The target was an MBL fold metallo-hydrolase from Thermoplasmata.

Target sequence: MFFYHCSCFIEIFNLILYFVCHGDDNINKEKNFTIVEVKRFLGFAFESNVYLIKADKIAIIDTGTGFYSDSLIKEIGTENIDYIILTHEHFDHCGGVKALKEISNAKVMAHKNASETLEKGLDWSASLFNAVQPKISIDRKLDDSDTIDLGNVILKVIYTPGHSKGSMCLYDEGSKSLFSGDTIFAYGGLGRTDFFGGNREELKKSVRKLASLQVNNLYPGHGEFILNNGQSHIEMALKNLYWL

Starting nanobody: QVQLQESGGGLVQAGGSLRLSCTTSGFTSSILAISWFRQAPGEEREFVGAIAVASDATYYADSVKGRFTISRDNAKNTFYLQMNSLKTEDTAVYYCAAMESLGPTDPKRGDPDYWGQGTQVTVSS

In silico complex, binder last:
Amino acid sequence: MFFYHCSCFIEIFNLILYFVCHGDDNINKEKNFTIVEVKRFLGFAFESNVYLIKADKIAIIDTGTGFYSDSLIKEIGTENIDYIILTHEHFDHCGGVKALKEISNAKVMAHKNASETLEKGLDWSASLFNAVQPKISIDRKLDDSDTIDLGNVILKVIYTPGHSKGSMCLYDEGSKSLFSGDTIFAYGGLGRTDFFGGNREELKKSVRKLASLQVNNLYPGHGEFILNNGQSHIEMALKNLYWL
Amino acid sequence: QVQLQESGGGLVQAGGSLRLSCTTSGFTSSILAISWFRQAPGEEREFVGAIAVASDATYYADSVKGRFTISRDNAKNTFYLQMNSLKTEDTAVYYCAAMESLGPTDPKRGDPDYWGQGTQVTVSS
């Protein structure tokens, strides 16, 4: 099935809707549309943002700390989550996996370089919250350029180490949307590299790698998302590498 | 205003010990960790270790694990780096630094959010 995104985005608070056209050859002139929903659960204080993608398959990108999992689960509703995708191994992104797996049969995915840390519960960042890093089984260990097939949405894995060893972004070519984790934020923000697993030179390389993409929509791991103008925010981040 | 000041550096023989102090002021509940870094001449700054303010949990670079210990005295608003079994390759300017946020930071400040001025440690053979 060939898919392409129609150029109509509707934003209602943290909810983004867009149309995916099922491509036809000239034999069948009837066109069908499906609607993709991207919902951000804003991470307040120290929580990561959580993104729910309602495509043909349902995916959650990051999970917060788990401290507010009851509220997150209530806001997700009754959806059967197919995938939990972790942008990296830090506690404020993976701490909610256990709670989400208790209410669903979701398969957990992470970059292969995050997976040992996640499976062994080795990440020190939980200590920042006076918490213990959970041990998380990884059902699919991803590599650079791998794809995650949600049916009418395909997410491409982009390995972007620097903030952590296992950091990755997810790119939807169809909508030109980038889920950037903690590599790039709105307004030229950059991931910190100053503790466990961080590497400043790797972050610089990763940001330059992302700058070669065409990005309409930027969905970062913290703070605001950007629609239609994501490219300018990545260009700001590229300029801000001078300060690193 | 968060401020950090290191002290306790100096000249020490290989195999010896030194304790560095990082006196802090202006800390708020938003400070997550205190870290130690070092920079030898002509090299990049190198992470040494960190302490989580909420839990006192510590983490160390492999090159110093087992030899260095981070601790604190809350009554004095001071964090310590105890350095034992010192080697000549430990010679560097040592900095303490504070981490305030996990998310977006002012890109012009860099990482970490706040730095001390540094204190010299010289290990002679």
């Amino acid at each position: 099935m060939f898919f392409y995104h129609c150029s109509c985005f509707i934003e209602i608070f943290n909810l983004i809707l867009y149309f995916v056209c099922h491509g036809d050859d000239n034999i069948n002139k009837e066109k069908n549309f499906t609607i993709v929903e991207v919902k951000r659960f804003l991470g307040f204080a120290f929580e990561s943002n959580v993104y729910l993608i309602k495509a043909d398959k349902i995916a959650i990108i990051d999970t917060g700390t788990g401290f507010y999992s009851d509220s997150l689960i209530k806001e997700i509703g009754t959806e059967n989550i197919d995938y939990i995708i972790l942008t990296h191994e830090h506690f404020d992104h993976c701490g909610g996996v256990k709670a989400l797996k208790e209410i669903s049969n979701a398969k957990v995915m992470a970059h292969k370089n995050a997976s040992e840390t996640l499976e062994k519960g080795l990440d020190w960042s939980a200590s920042l919250f006076n918490a213990v890093q959970p041990k998380i089984s990884i059902d699919r260990k991803l590599d650079d350029s791998d794809t995650i097939d949600l049916g009418n949405v395909i997410l491409k894995v982009i390995y972007t180490p620097g903030h952590s060893k296992g950091s990755m972004c997810l790119y939807d070519e169809g909508s030109k949307s980038l889920f950037s984790g903690d590599t790039i934020f709105a307004y030229g923000g950059l991931g910190r590299t100053d503790f466990f697993g961080g590497n400043r030179e790797e972050l610089k390389k990763s940001v330059r790698k992302l700058a070669s993409l065409q990005v309409n929509n930027l969905y970062p791991g913290h703070g605001e998302f950007i629609l239609n103008n994501g490219q300018s925010h990545i260009e700001m981040a590229l300029k801000n590498l001078y300060w690193l | 205003q968060v401020q950090l000041q290191e002290s306790g550096g100096g000249l020490v023989q290989a195999g010896g010990s030194l304790r560095l102090s990082c006196t802090t002021s202006g800390f708020t509940s938003s400070i997550l960790a205190i870290s130690w870094f070092r920079q030898a001449p002509g090299e990049e700054r190198e992470f040494v270790g960190a302490i989580a303010v909420a839990s006192d949990a510590t983490y160390y670079a492999d090159s110093v694990k087992g030899r260095f210990t981070i601790s604190r005295d809350n009554a004095k608003n001071t964090f310590y780096l105890q350095m034992n079994s010192l080697k000549t390759e430990d010679t560097a300017v040592y900095y303490c630094a504070a981490m305030e946020s996990l998310g977006p930071t002012d890109p012009k400040r860099g990482d970490p959010d706040y730095w001390g001025q540094g204190t010299q440690v010289t290990v002679s053979s």

All structures and binding changes here were predicted by computation, and none was confirmed by measurement.

## Mutant 1: G103H

If the binder took on G103H in CDR3, its engagement with the target was expected to suffer. Gly103 had only grazed the target's Phe185 and His222, and the mutant could not be placed reliably. Perhaps histidine was too bulky here. The starting design remained the template, the best design so far.

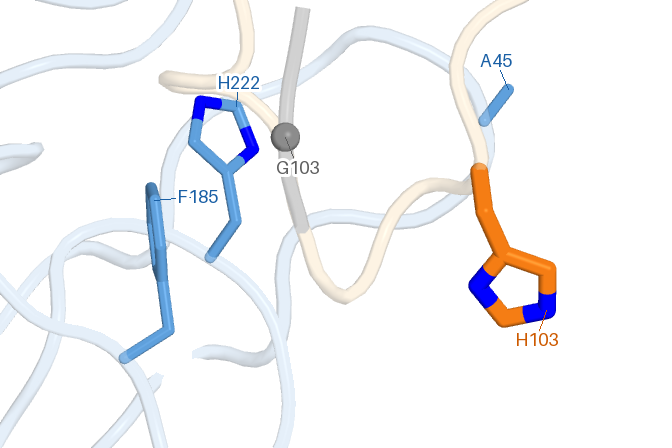
G103H overlaid on the template's pose, with the old residue gray, the new one orange, and target Ala45, Phe185 and His222 blue. Here and below, any dashes link polar atoms that lie close in one sampled model; the text follows the consensus of the predictions, so the two can differ.

## Mutant 2: A50I

Next came A50I in CDR2, and the mutant was predicted to bind more tightly than the template. Alanine had rested against target Trp124, while isoleucine also reached Phe196. The larger hydrophobic side chain probably filled the space beside these rings better. This mutant became the template.

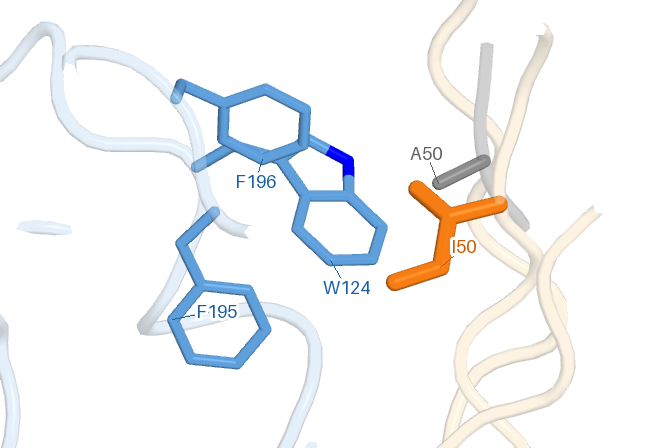
A50I with target Trp124, Phe195 and Phe196.

## Mutant 3: A54Q, L102Y

With A54Q and L102Y, the binder's modelled hold was looser. Leu102 had nestled against target Phe46, Asp92 and Phe129, whereas tyrosine only brushed Phe46. Binder position 54 stayed peripheral. The pose shifted, costing hydrogen bonds to target Arg192 and Thr193 despite a new one to Trp124. Tyrosine may have fitted poorly, but its effect was not isolated.

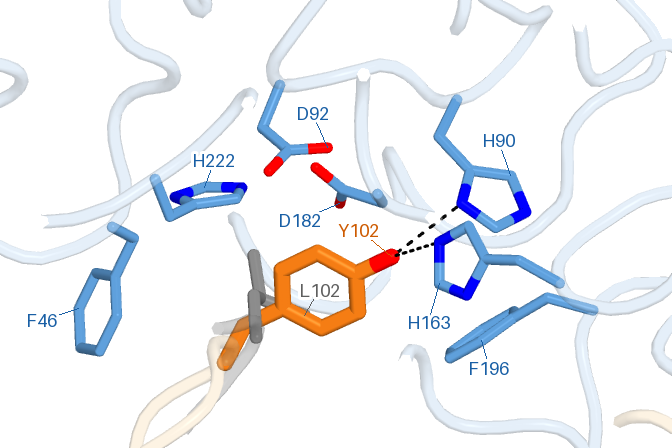
L102Y with target residues including Phe46, His90 and Asp92.

## Mutant 4: P104F

The calculations indicated that P104F was roughly neutral toward complex formation. Phenylalanine kept proline's contact with target Phe185 and added His222, but binder Asp111 lost its hydrogen bond to the backbone of target Thr193. Gains and losses may have cancelled, and the template was unchanged.

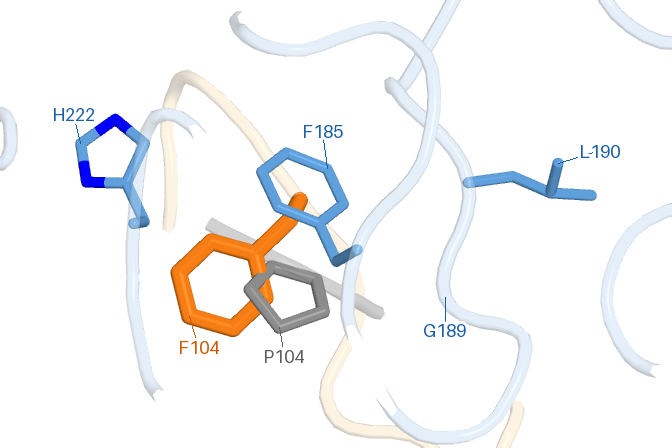
P104F with target Phe185, Gly189, Leu190 and His222.

## Mutant 5: A57F, D111Y, D113A

If the binder took on A57F, D111Y and D113A, its engagement was predicted to be greatly impaired. Ala57 had touched target Trp124, Asp111 had hydrogen-bonded to target Thr193, and Asp113 had formed a salt bridge with target Arg192. Removing acidic groups near that arginine may have hurt, but no dependable pose emerged to explain the result.

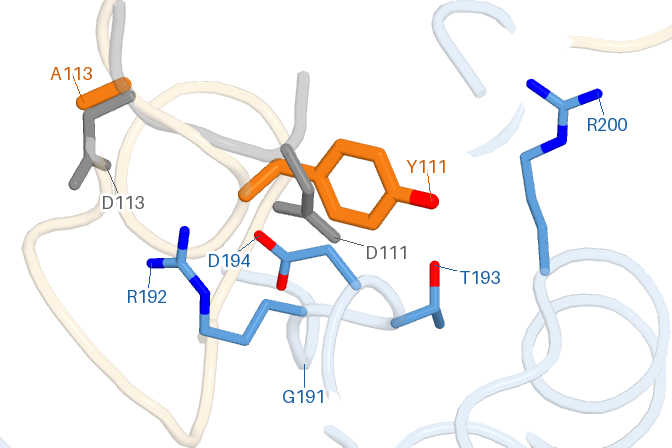
D111Y and D113A overlaid on the template's pose, with target Arg192, Thr193 and Asp194.

## Mutant 6: S55D, G103S

The replacements under test were S55D and G103S, and they gave a far looser predicted binder. Ser55 had hydrogen-bonded to the backbone of target Ser127 and leaned on Asn130. Aspartate normally cannot donate a hydrogen bond as serine does, and Ser103 added bulk near target Phe185 and His222. With the pose uncertain, neither could be singled out.

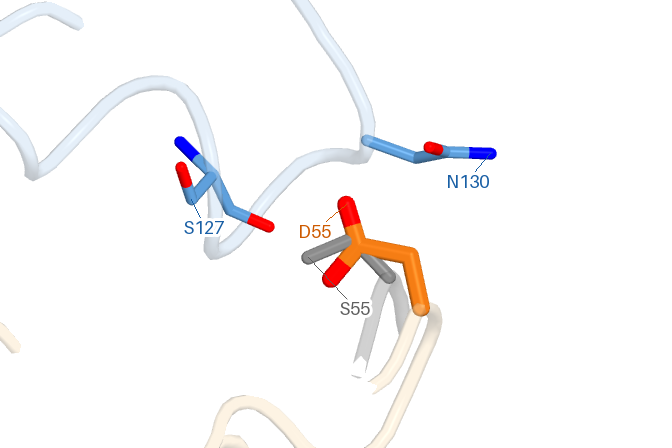
S55D overlaid on the template's pose, with target Ser127 and Asn130.

## Mutant 7: S35R, T105V

With S35R and T105V, the computed hold was tighter. Ser35 in CDR1 had made no lasting contact, but the long, positive arginine formed a salt bridge with target Asp194 and a hydrogen bond to its backbone. These apparently outweighed repulsion from nearby target Arg192.

Where Thr105 had skimmed the surface, valine lay against target Arg192 and made a backbone-to-backbone hydrogen bond with Leu190. Either replacement could have helped, and both joined the template.

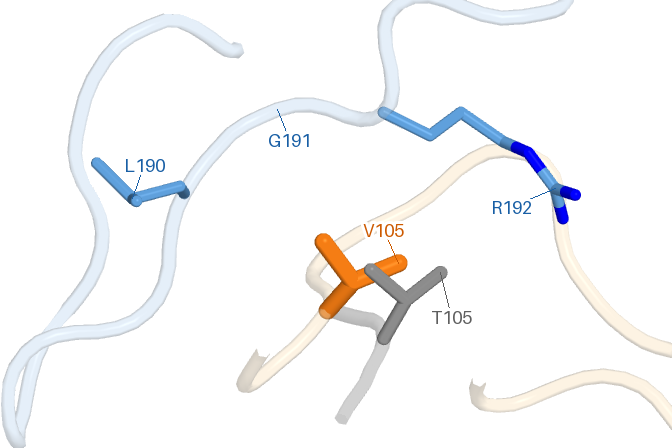
T105V with target Leu190, Gly191 and Arg192.

## Mutant 8: G103F, V105L, P107W

The calculations indicated that G103F, V105L and P107W together disfavored complex formation. Phe103 settled against target Phe185 and His222, but Leu105 lost valine's contacts, including the backbone bond. Trp107 kept target Asn240 and gained Gly189 while giving up Leu190, Trp243 and Leu244. Binder Lys108 also left Trp243. The combined bulk probably kept CDR3 from seating well.

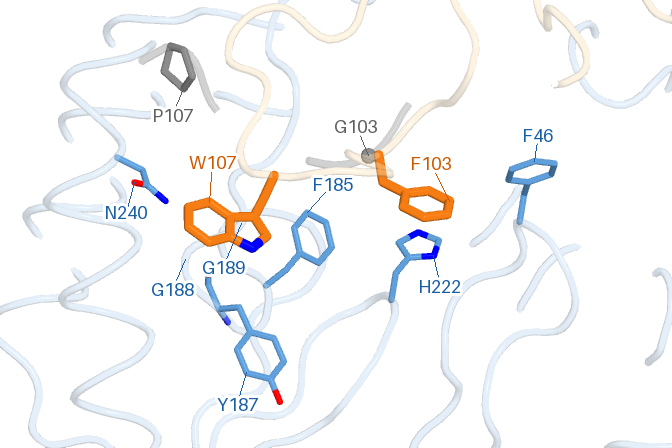
P107W and G103F with target Phe185, Gly189, His222 and Asn240, the template overlaid on the new pose.

## Mutant 9: R35D, A52Y, A57W

If the binder took on R35D, A52Y and A57W, its engagement was expected to weaken sharply. Asp35 lost arginine's bonds to target Asp194, whose charge it now shared, a plausible cause of the decline. Tyr52 found no new partners. Trp57 added target Ser127 and Phe196, but binder Ile50 and Tyr59 came away from target Trp124, suggesting crowding as well.

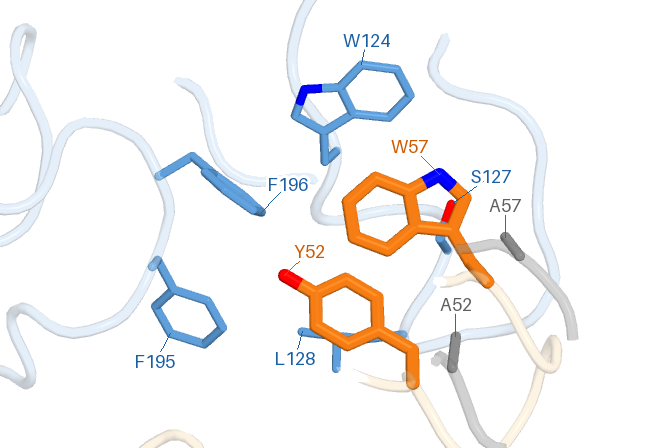
A52Y and A57W with target residues including Trp124, Ser127 and Phe196.

## Mutant 10: A57E, M99A, K108F

Under evaluation were A57E, M99A and K108F, and the mutant was predicted to bind far more loosely. Met99 had spanned target Leu128, Arg192 and Phe195, a reach alanine lacks. The other replacements put a charge where Ala57 had met target Trp124 and a ring where Lys108 had met target Trp243. No trustworthy pose was found, leaving the cause unresolved.

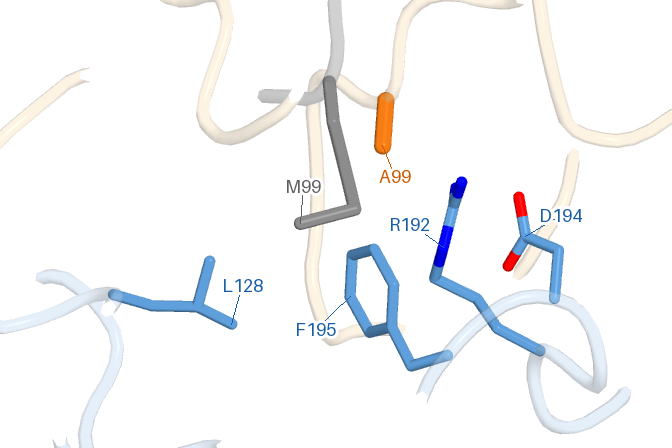
M99A with target Leu128, Arg192, Asp194 and Phe195.

## Mutant 11: L102Q

With L102Q alone, the modelled hold was much looser. Leucine had sat among target Leu128, Phe129 and Phe195. Glutamine kept Leu128 and hydrogen-bonded to target His90, but lost both phenylalanines. The new polar bond apparently could not repay the lost hydrophobic packing.

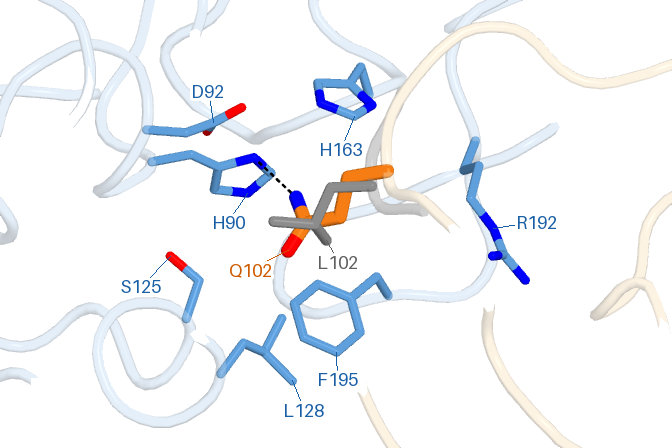
L102Q with target residues including His90, Leu128 and Phe195.

## Mutant 12: D106Q

The calculations indicated that D106Q made little difference to complex formation. Aspartate had lightly touched target Asn240, and glutamine had no consistent partner. Elsewhere, binder Gly103 gained a backbone hydrogen bond with target Arg192 while binder Pro107 lost packing, possibly an even trade. The template kept Asp106.

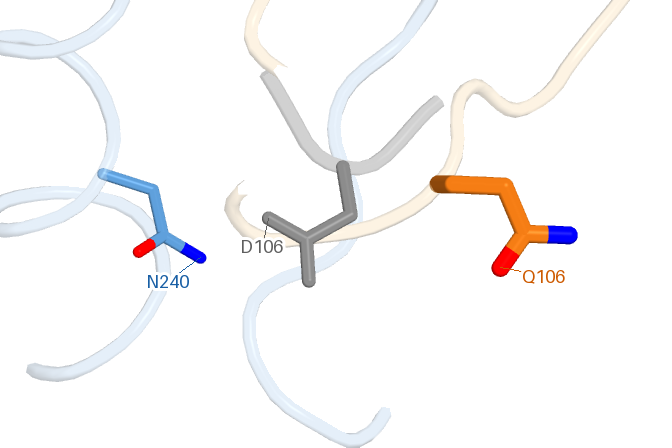
D106Q with target Asn240.

## Mutant 13: G103A, P104F, P112T

If the binder took on G103A, P104F and P112T, its engagement was predicted to improve. Unlike the loosely contacting glycine, Ala103 pressed against target His222 and formed a backbone-to-backbone hydrogen bond with Arg192. Phe104 retained target Phe185, and Thr112 just reached Arg192, where proline had made no stable contact.

Since P104F alone had been neutral on an earlier template, alanine was a plausible contributor, though it was never tested alone. All three replacements entered the template.

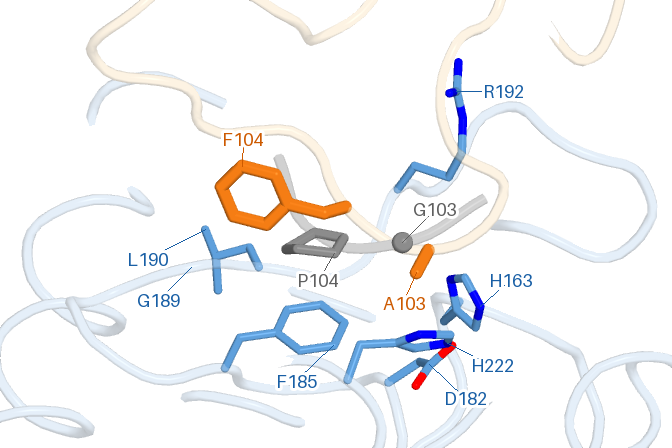
G103A and P104F with target residues including Phe185, Arg192 and His222.

## Mutant 14: R35S

The replacement under test was the reversion R35S, and it gave a far looser predicted binder. Serine lost the salt bridge and hydrogen bond to target Asp194, with no contact changes elsewhere. This isolated the value of binder Arg35, probably owed to its reach and charge, and the template kept it.

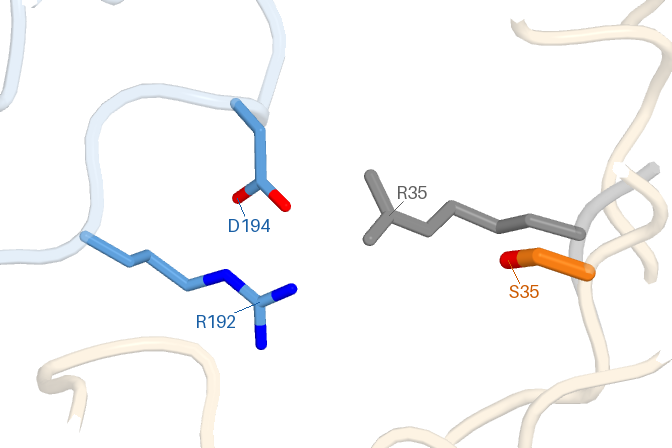
R35S with target Arg192 and Asp194.

## Mutant 15: S29I, V53A, L102F

With S29I, V53A and L102F, the computed hold was much looser. Binder positions 29 and 53 had no persistent target contact before or after. Phe102 gained target Asp92 and Ser125 but lost Phe129. Trading an aromatic neighbor for polar ones may have suited the ring poorly, although the other replacements could have altered the loops indirectly.

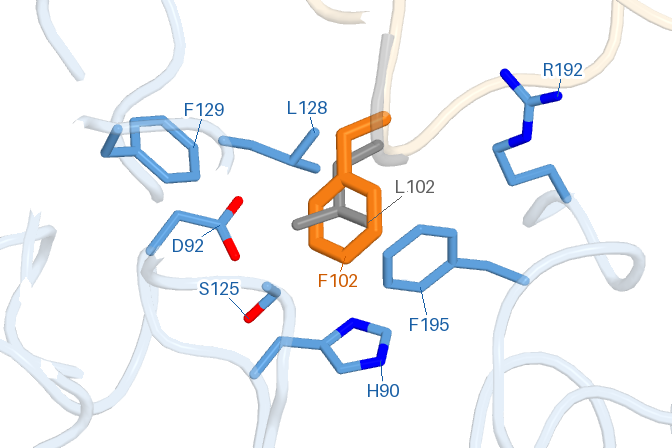
L102F with target residues including Asp92, Ser125 and Phe129.

## Mutant 16: S29I, A103Q, F104V

The calculations indicated that S29I, A103Q and F104V disfavored complex formation. Gln103 kept the backbone bond to target Arg192, reached Phe185 and hydrogen-bonded to His222. However, Val104 lost phenylalanine's contact with target Phe185, and Ile29 stayed off the interface. The lost ring or the cost of burying glutamine may have outweighed the gains.

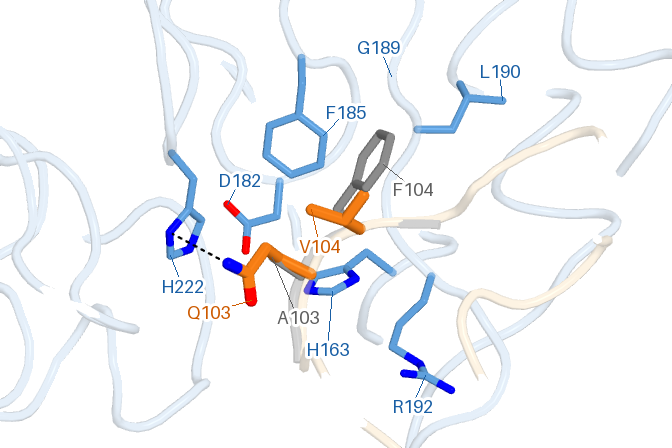
A103Q and F104V with target residues including Phe185, Arg192 and His222.

## What this target wanted

Mutant 13 was the best design overall, predicted to bind far better than the start. It carried S35R, A50I, G103A, P104F, T105V and P112T.

Final sequence: QVQLQESGGGLVQAGGSLRLSCTTSGFTSSILAIRWFRQAPGEEREFVGIIAVASDATYYADSVKGRFTISRDNAKNTFYLQMNSLKTEDTAVYYCAAMESLAFVDPKRGDTDYWGQGTQVTVSS

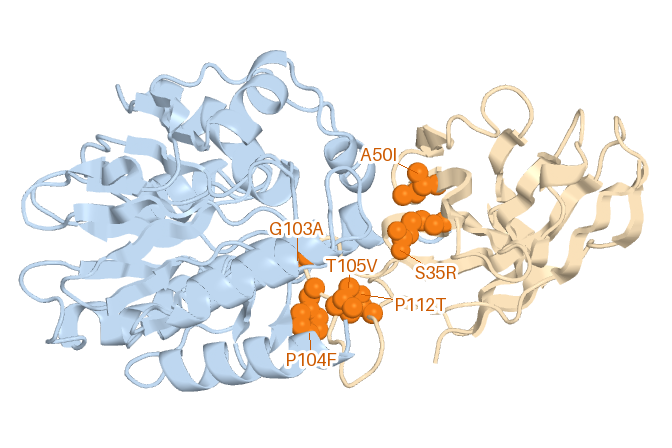
The final complex, with the target pale blue, the binder pale orange, and side chains that differ from the start as orange spheres.

The predictions most clearly favored three binder side chains: arginine at 35 to pair with target Asp194, leucine at 102 among target Leu128, Phe129 and Phe195, and isoleucine at 50 against target Trp124 and Phe196.

Combined replacements also supported a small alanine at 103 and valine at 105, whose backbones bonded to target Arg192 and Leu190, respectively. Either proline or phenylalanine at 104 covered target Phe185. Binder Ser55, Met99 and Asp113 supplied a hydrogen bond, hydrophobic packing and a salt bridge that looked worth keeping, though none was tested alone.

The predictions disfavored removing Arg35, putting glutamine at 102 or putting histidine at 103. Mutants with aromatic residues at 102, larger residues at 57 or several bulky additions to CDR3 also fared worse, although the blame there could not be assigned to a single replacement.